# Mutating a nanobody against UPF0125 protein SALB1_3432

The target is UPF0125 protein SALB1_3432, from an unclassified Salinisphaera.

Target sequence: MKQVDVVFALPGRCWRESVRIQAHATAAQVANASGLDAVCRAETGQAPSAYGVYGRKIGGEQVIADGQRLELYRPLTADPRERRRRRAGTDGAAPTA

Starting nanobody, numbered sequentially along the chain: EVQLVESGGGLVQPGGSLRLSCAASGRTSSLYFLGWFRQAPGQEREFVALIYWSSGRTDYSDSAKGRFTISRDNAKNTVYLQMNSLKPEDTGVYFCAALGPSPPGSMYWGQGTQVTVSS

Here is the predicted structure of the unmutated complex.
Amino acid sequence: MKQVDVVFALPGRCWRESVRIQAHATAAQVANASGLDAVCRAETGQAPSAYGVYGRKIGGEQVIADGQRLELYRPLTADPRERRRRRAGTDGAAPTA
Amino acid sequence: EVQLVESGGGLVQPGGSLRLSCAASGRTSSLYFLGWFRQAPGQEREFVALIYWSSGRTDYSDSAKGRFTISRDNAKNTVYLQMNSLKPEDTGVYFCAALGPSPPGSMYWGQGTQVTVSS
Repeated sequence: MKQVDVVFALPGRCWRESVRIQAHATAAQVANASGLDAVCRAETGQAPSAYGVYGRKIGGEQVIADGQRLELYRPLTADPRERRRRRAGTDGAAPTA
Repeated sequence: EVQLVESGGGLVQPGGSLRLSCAASGRTSSLYFLGWFRQAPGQEREFVALIYWSSGRTDYSDSAKGRFTISRDNAKNTVYLQMNSLKPEDTGVYFCAALGPSPPGSMYWGQGTQVTVSS
């Protein structure tokens, strides 16, 4: 068994769950078991766009180590302003900073 | 605090149907959604279906789409999972889950009800 923290954040809102799960569980299995995949779908209409550990994107099949924090990344297309920017934006649009 | 009590599990043949119930009590006025997860022996718990408390919008896992229907009765603070065309791979413990007031620790889980699909 391992203990993994799971976080999902939107602007101004954050959800955290702690999951005790079998040692071989992958990022996708941990996210699903935590219920935070369901929160992401509830809030945005879509599954998370990616998973991460320490700000690094990882594959859903990667095994998460005991004591790590799994991060669920919000879908880009669920934000109306992101969708408008993408539809209006063209080649060469600069990243925001 | 919210308490969730599942019922309706049992033994059913492949192709059969079951209806699960989840009665919610306590501070239910601020729930965001209520839903169902399941855990087969030797497997991790997985999402099945949810219903948003205020809007009634629903969402389903790929394995549940077309066979399962989540619904609610607000007068009884009860959520139902109608499961049709059941398969042996649907066997497991089905848990009711609810998302309550803002994080952390807002997810509530029931005790589970056993569903067994076998000849």

Nothing here is measured at the bench: all structures and binding outcomes are computed predictions.

## Mutant 1: F33→L and M107→D

Flagging F33→L in CDR1 with M107→D in CDR3: predicted to bind more loosely than the parent sequence, which for now is the starting nanobody. Neither can be placed reliably on the target, so contacts offer no explanation. Both mutations remove hydrophobic surface, a possible cost, but their effects cannot be separated. The pair is dropped.

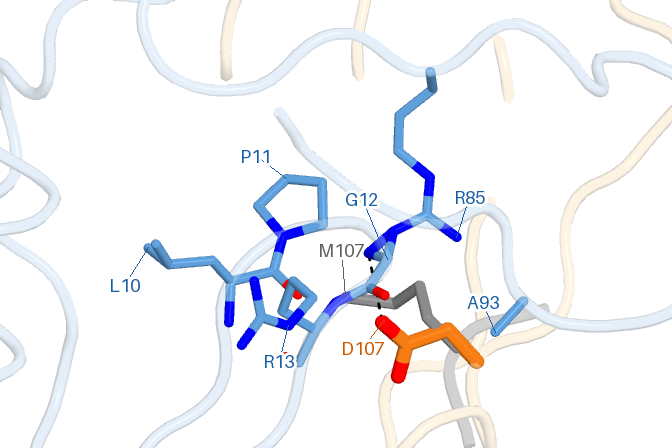
M107→D near target L10, P11, G12 and R13, with the old binder laid onto the new pose; the old side chain is gray, the new one orange and target residues blue. Each close-up shows one of several predicted models, with close polar atoms joined by dashes; the description keeps to bonds found in a majority of the models.

## Mutant 2: Y52→F

Benchmarked against the parent sequence, the Y52→F mutant ranks about equally for predicted binding. This CDR2 mutation keeps the aromatic ring and removes its hydroxyl. With the binding geometry uncertain before and after, the tie says little about what that hydroxyl does, and Y52 stays.

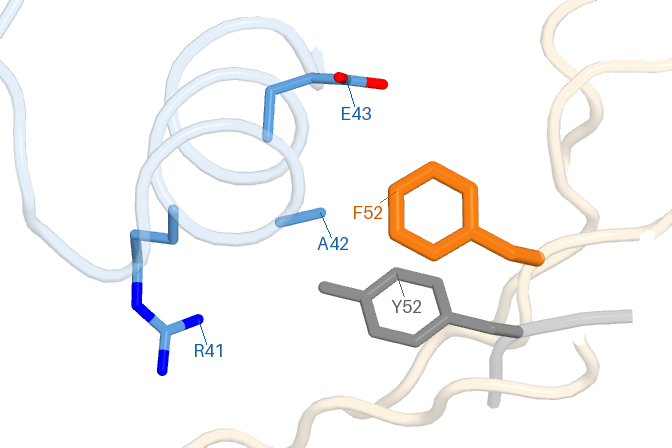
Y52→F beside target R41, A42 and E43.

## Mutant 3: G105→D

Put simply, G105→D is predicted to make this binder stick to the target less tightly. A flexible CDR3 glycine gives way to a short acidic side chain. Either the charge or the reduced backbone freedom could be responsible, but there is no dependable model of the complex to decide between them. The parent sequence is unchanged.

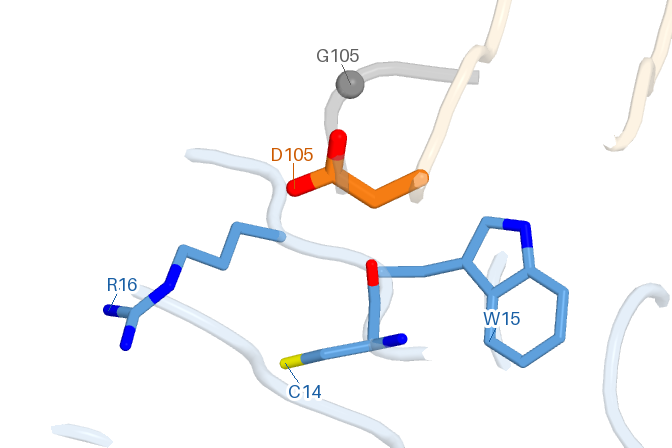
G105→D near target C14, W15 and R16, with the old binder superimposed on the new pose.

## Mutant 4: Y52→H, P103→V and G105→L

With Y52→H in CDR2 and P103→V and G105→L in CDR3, affinity is expected to decrease. Replacing both a proline and a glycine may alter the shapes CDR3 can adopt. The binder's placement remains unresolved, however, and no single mutation can be blamed. None is kept.

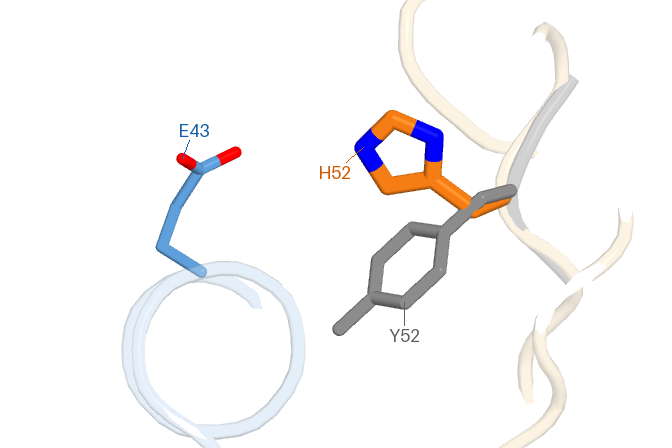
Y52→H near target E43, with the old binder laid onto the new pose.

## Mutant 5: R57→S and S106→R

Flagging R57→S in CDR2 with S106→R in CDR3: predicted to bind more tightly than the parent sequence. The nanobody now takes up a credible position on the target. Its S57 makes no consistent contact, while its R106 grazes target E17.

A long, positive side chain near that glutamate could supply electrostatic attraction, although the contact is light and this mutant does not separate the two mutations. Both enter the parent sequence.

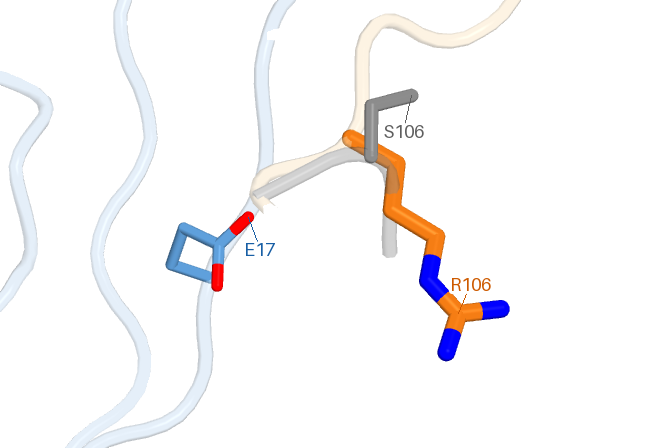
S106→R beside target E17.

## Mutant 6: L99→A

Against the parent sequence, the L99→A mutant ranks far higher for predicted binding. The CDR3 leucine rests against target W15 and V39, whereas alanine reaches only W15. The gains appear elsewhere: binder Y32 meets target W15, binder P104 settles against target C14, and binder G105 forms a backbone-to-backbone hydrogen bond with target R16.

A reasonable inference is that leucine is too bulky here and holds the neighboring loops away from the target's R13–E17 strand. Giving up a local contact would then let the wider interface close. A99 is carried forward.

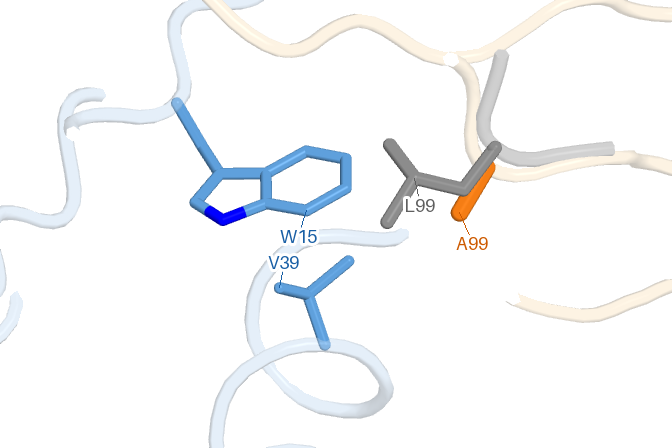
L99→A with target W15 and V39.

## Mutant 7: M107→L

In short, M107→L makes the modelled binder hold the target far less tightly. In the parent sequence, this CDR3 methionine lies against target E17 and G35, and its backbone hydrogen-bonds to E17. With leucine, the complex is no longer predicted reliably. Both residues are hydrophobic, so shape is the likely issue: a slender, flexible chain may fit where a branched one cannot. M107 stays.

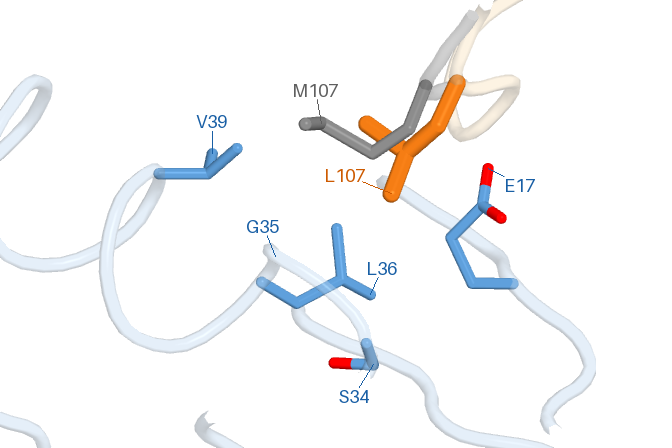
M107→L among target E17, S34, G35, L36 and V39, with the mutant laid onto the earlier design's pose.

## Mutant 8: Y52→W

In the event of Y52→W, affinity is predicted to decrease. The binder's tyrosine contacts A42 on a target helix, and the larger tryptophan reaches R41 as well. Meanwhile, CDR3 loses both the packing of P104 and the backbone hydrogen bond of G105 with target C14. Extra bulk against the helix may shift the nanobody enough to disturb its hold on the strand. The mutation is discarded.

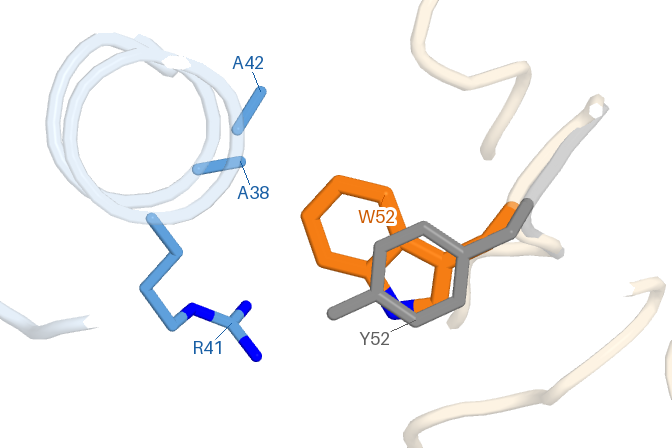
Y52→W beside target A38, R41 and A42, with the old binder overlaid on the new pose.

## Mutant 9: Y52→A and R106→Y

Flagging Y52→A with R106→Y: computed to be far looser than the parent sequence. The first mutation removes the ring that sits on target A42, and the second removes a positive charge that skims target W15, R16 and E17. No trustworthy binding geometry remains. Either loss could contribute, and neither mutation is retained.

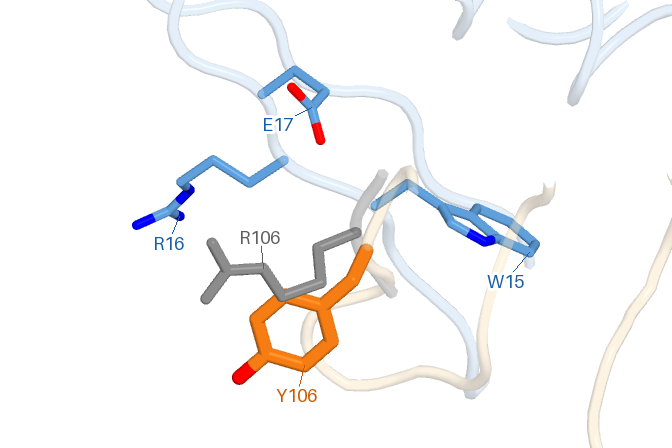
R106→Y near target W15, R16 and E17.

## Mutant 10: G100→T

Compared with the parent sequence, the G100→T mutant ranks lower for predicted binding. The CDR3 glycine only brushes target W15, while threonine makes a backbone hydrogen bond to it, so the contacts do not explain the decline. One possibility is that a β-branched residue strains a loop conformation that glycine adopts easily. G100 stays.

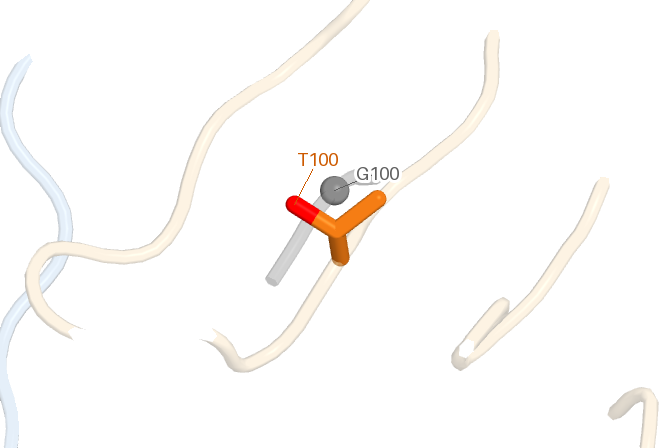
G100→T, with no target residue close enough to be drawn.

## Mutant 11: S102→D

Put simply, S102→D is expected to make this binder stick much less tightly. Neither residue at this CDR3 position holds a steady contact with the target, yet the interface rearranges. Binder P104 and G105 lose their interactions with target C14, binder M107 picks up target L36 and V39, and the backbone of binder G42 hydrogen-bonds to target Q22.

The effect seems indirect, perhaps through a change in loop shape or charge that draws CDR3 off the strand. The parent sequence keeps S102.

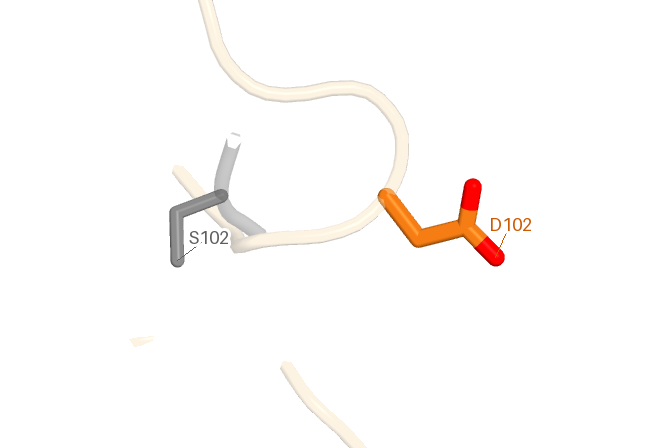
S102→D, with the old binder laid onto the new pose and no target residue near enough to show.

## Mutant 12: G105→Y

With G105→Y, affinity for the target is predicted to increase. The binder's glycine pairs its backbone with those of target C14 and R16. Tyrosine keeps the R16 bond and adds packing against target R13 and W15, although the C14 bond and the contact between binder P104 and target C14 disappear.

An aromatic ring suits both the indole of tryptophan and the long, flat-ended side chain of arginine, which plausibly outweighs those losses. Y105 joins the parent sequence.

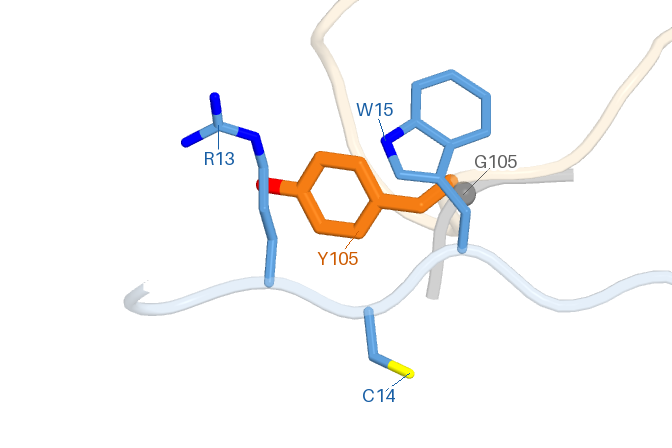
G105→Y alongside target R13, C14 and W15.

## Mutant 13: R106→S

Flagging R106→S: modelled as looser than the parent sequence. Serine makes the same glancing contacts with target W15, R16 and E17 as arginine, so contacts alone do not account for the difference. This reversion shows that R106 contributes to the prediction in its own right, possibly through attraction to target E17, which would not require close packing. R106 is retained.

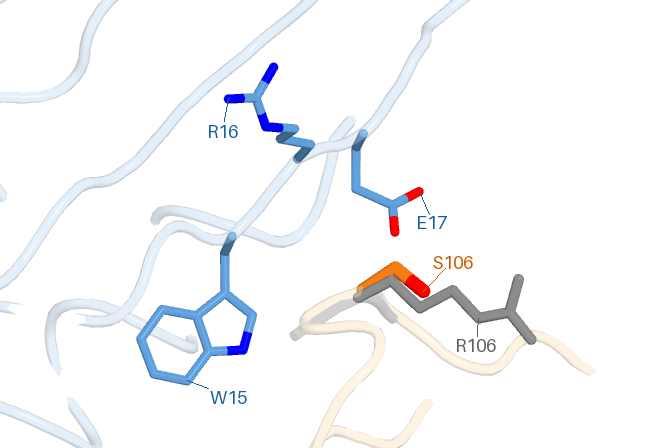
R106→S next to target W15, R16 and E17.

## Mutant 14: L50→V and Y105→F

Benchmarked against the parent sequence, the mutant carrying L50→V and Y105→F ranks lower for computed binding. In CDR2, L50 lightly touches target A38 and R41, and the shorter valine loses that reach. Binder F105 preserves the packing with target R13 and W15 and the backbone bond with R16, while binder M107 gains contact with target L36.

The cost could come from the shortened side chain, the missing hydroxyl or both. The pair is dropped.

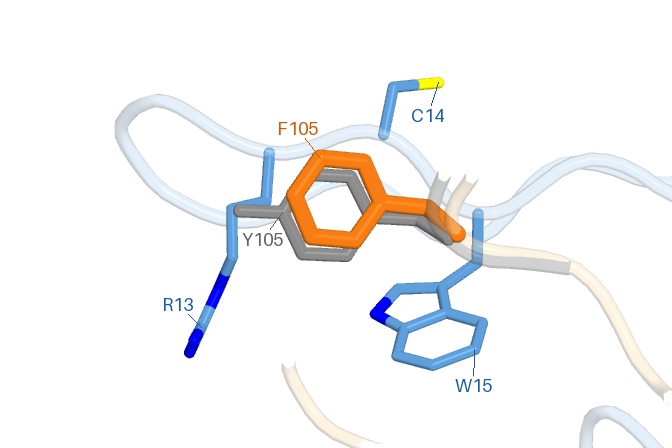
Y105→F with target R13, C14 and W15.

## Mutant 15: R106→Y

In plain terms, R106→Y is predicted to make the binder stick far less tightly. The arginine's light contacts with target W15, R16 and E17 give way to a complex that cannot be modelled with confidence. Tyrosine is therefore damaging without Y52→A alongside it. Since serine also removes the charge but costs less, the rigid ring probably adds a problem of fit. The mutation is discarded.

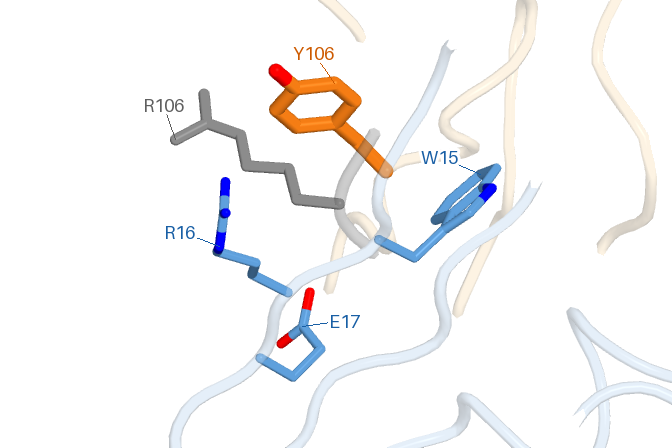
R106→Y near target W15, R16 and E17, with the mutant superimposed on the earlier design's pose.

## Mutant 16: S57→R

In the event of S57→R, predicted affinity stays about where it is. Neither residue engages the target consistently. Elsewhere, binder Y32 hydrogen-bonds to target R13, the binder's G100 backbone bonds to target W15, and binder Y105 reaches target C14, while binder A99 leaves W15.

These shifts bring no clear net benefit, which supports S106→R as the useful mutation in mutant 5. The parent sequence keeps S57.

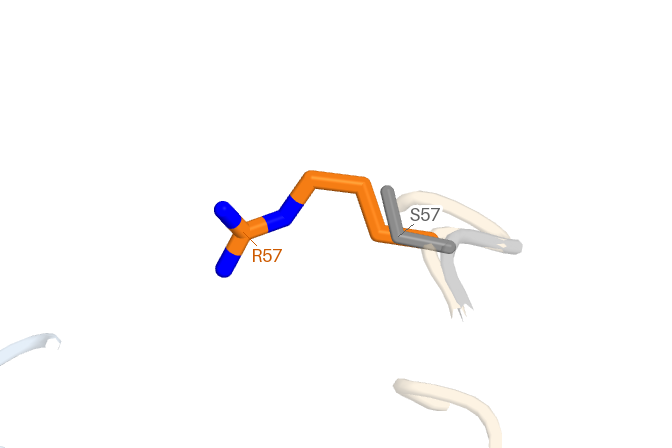
S57→R, with no target residue within drawing range.

## Mutant 17: Y32→I, S57→R and P101→R

Flagging Y32→I, S57→R and P101→R together: expected to bind more tightly than the parent sequence. In CDR1, isoleucine maintains the tyrosine's packing with target W15 and E43 but gives up contact with A42 and a hydrogen bond to E43. In CDR3, P101 has no lasting contact, whereas R101 just reaches target R13 and E43. Binder R57 remains unengaged.

As in mutant 16, binder G100 bonds to target W15, binder Y105 meets target C14 and binder A99 leaves W15, so those shifts alone are unlikely to explain the gain. A positive charge near target E43, a freer loop or a smaller residue at binder position 32 might each help. All three mutations are carried forward.

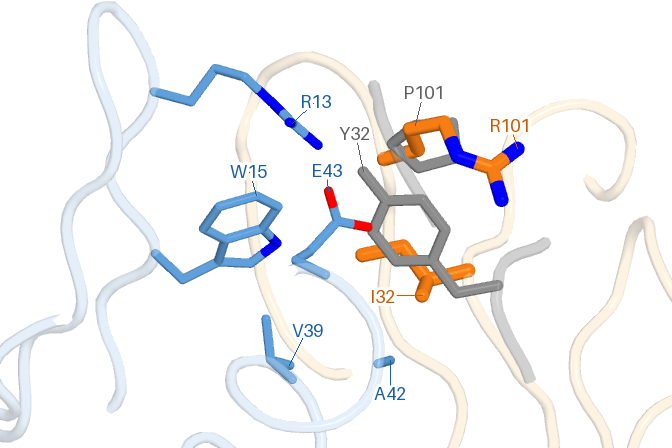
Y32→I and P101→R among target R13, W15, V39, A42 and E43.

## Mutant 18: I32→G, R101→K and R106→K

Set against the parent sequence, the mutant with I32→G, R101→K and R106→K ranks about equally for predicted binding. Glycine gives up the isoleucine's contacts with target W15 and E43. Binder K101 makes a backbone hydrogen bond to target R13, and binder K106 skims target W15, R16 and E17 as arginine does.

Both lysines preserve a positive charge, which may matter more than the exact side chain. The packing of binder I32 looks dispensable, though gains and losses could be cancelling. The parent sequence is unchanged.

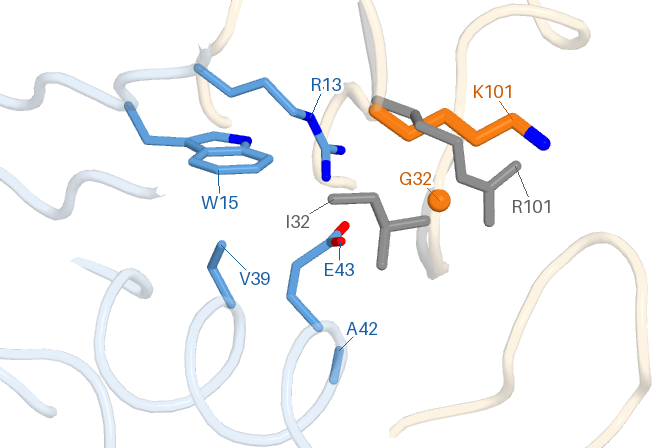
I32→G and R101→K with target R13, W15, V39, A42 and E43.

## Mutant 19: I32→N and Y52→D

Put simply, I32→N with Y52→D leaves the binder predicted to stick much as before. Asparagine trades packing against target W15 and E43 for a hydrogen bond to E43, and aspartate only grazes target A42, where the tyrosine rests. Binder F47 and L50 now lie against target A38, and binder R57 hydrogen-bonds to the backbone of target R41, but binder Y105 loses its backbone bond with target R16.

New contacts on the helix may offset the losses. Neither mutation is adopted.

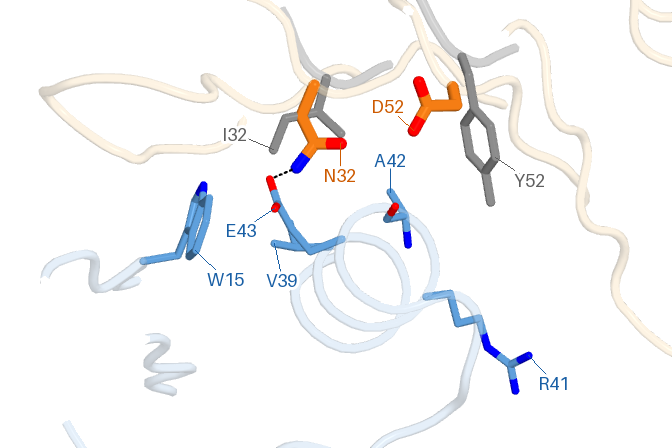
I32→N and Y52→D near target W15, V39, R41, A42 and E43.

## The resulting design

The best design overall is mutant 17, which differs from the start by Y32→I, L99→A, P101→R, G105→Y and S106→R. It ranks far above the starting nanobody for predicted binding, and its interface is modelled with confidence.

Final sequence: EVQLVESGGGLVQPGGSLRLSCAASGRTSSLIFLGWFRQAPGQEREFVALIYWSSGRTDYSDSAKGRFTISRDNAKNTVYLQMNSLKPEDTGVYFCAAAGRSPPYRMYWGQGTQVTVSS

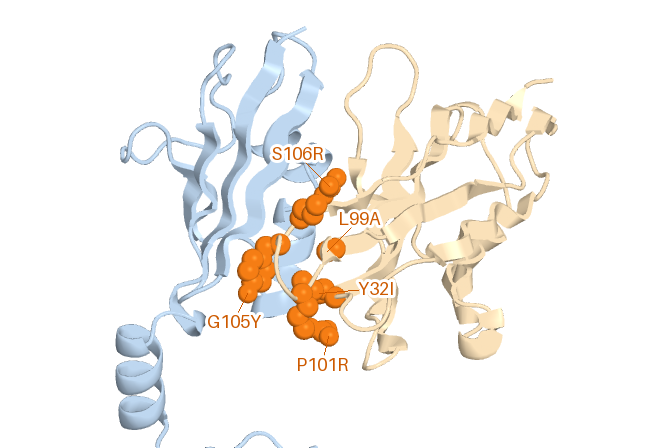
The whole final complex, with the target pale blue, the binder pale orange and side chains that differ from the start as orange spheres.

## What this target wants from a binder

The predictions favor a CDR3 that lies along the target's R13–E17 strand and hydrogen-bonds to it through the backbone at binder positions 100, 105 and 107. They prefer small residues at 99 and 100, tyrosine at 105 to cover target R13, C14 and W15, and methionine at 107 against target E17 and G35. Binder position 106 does best with a long, positive side chain near target E17. A positive residue also appears to suit binder position 101, though it is never tested alone.

On the helical side, binder F33 covers target A38, V39 and A42, and binder D59 forms a salt bridge with target R41. The framework contributes too: its F37 meets target G35, its E44 meets target I21, Q22 and Q29, and its R45 and F47 hydrogen-bond to target A33 and N32, respectively. None of these binder residues is mutated on its own, so their importance is inferred from the structure. Binder positions 32 and 52 look more permissive, accepting smaller or polar residues in some combinations.

The predictions argue against leucine at binder position 99 or 107, threonine at 100, aspartate at 102 or 105, serine or tyrosine at 106, and tryptophan at 52. A new local contact does not ensure better predicted binding, and the largest single gain comes from trimming a side chain, apparently letting its neighbors reach the target's strand.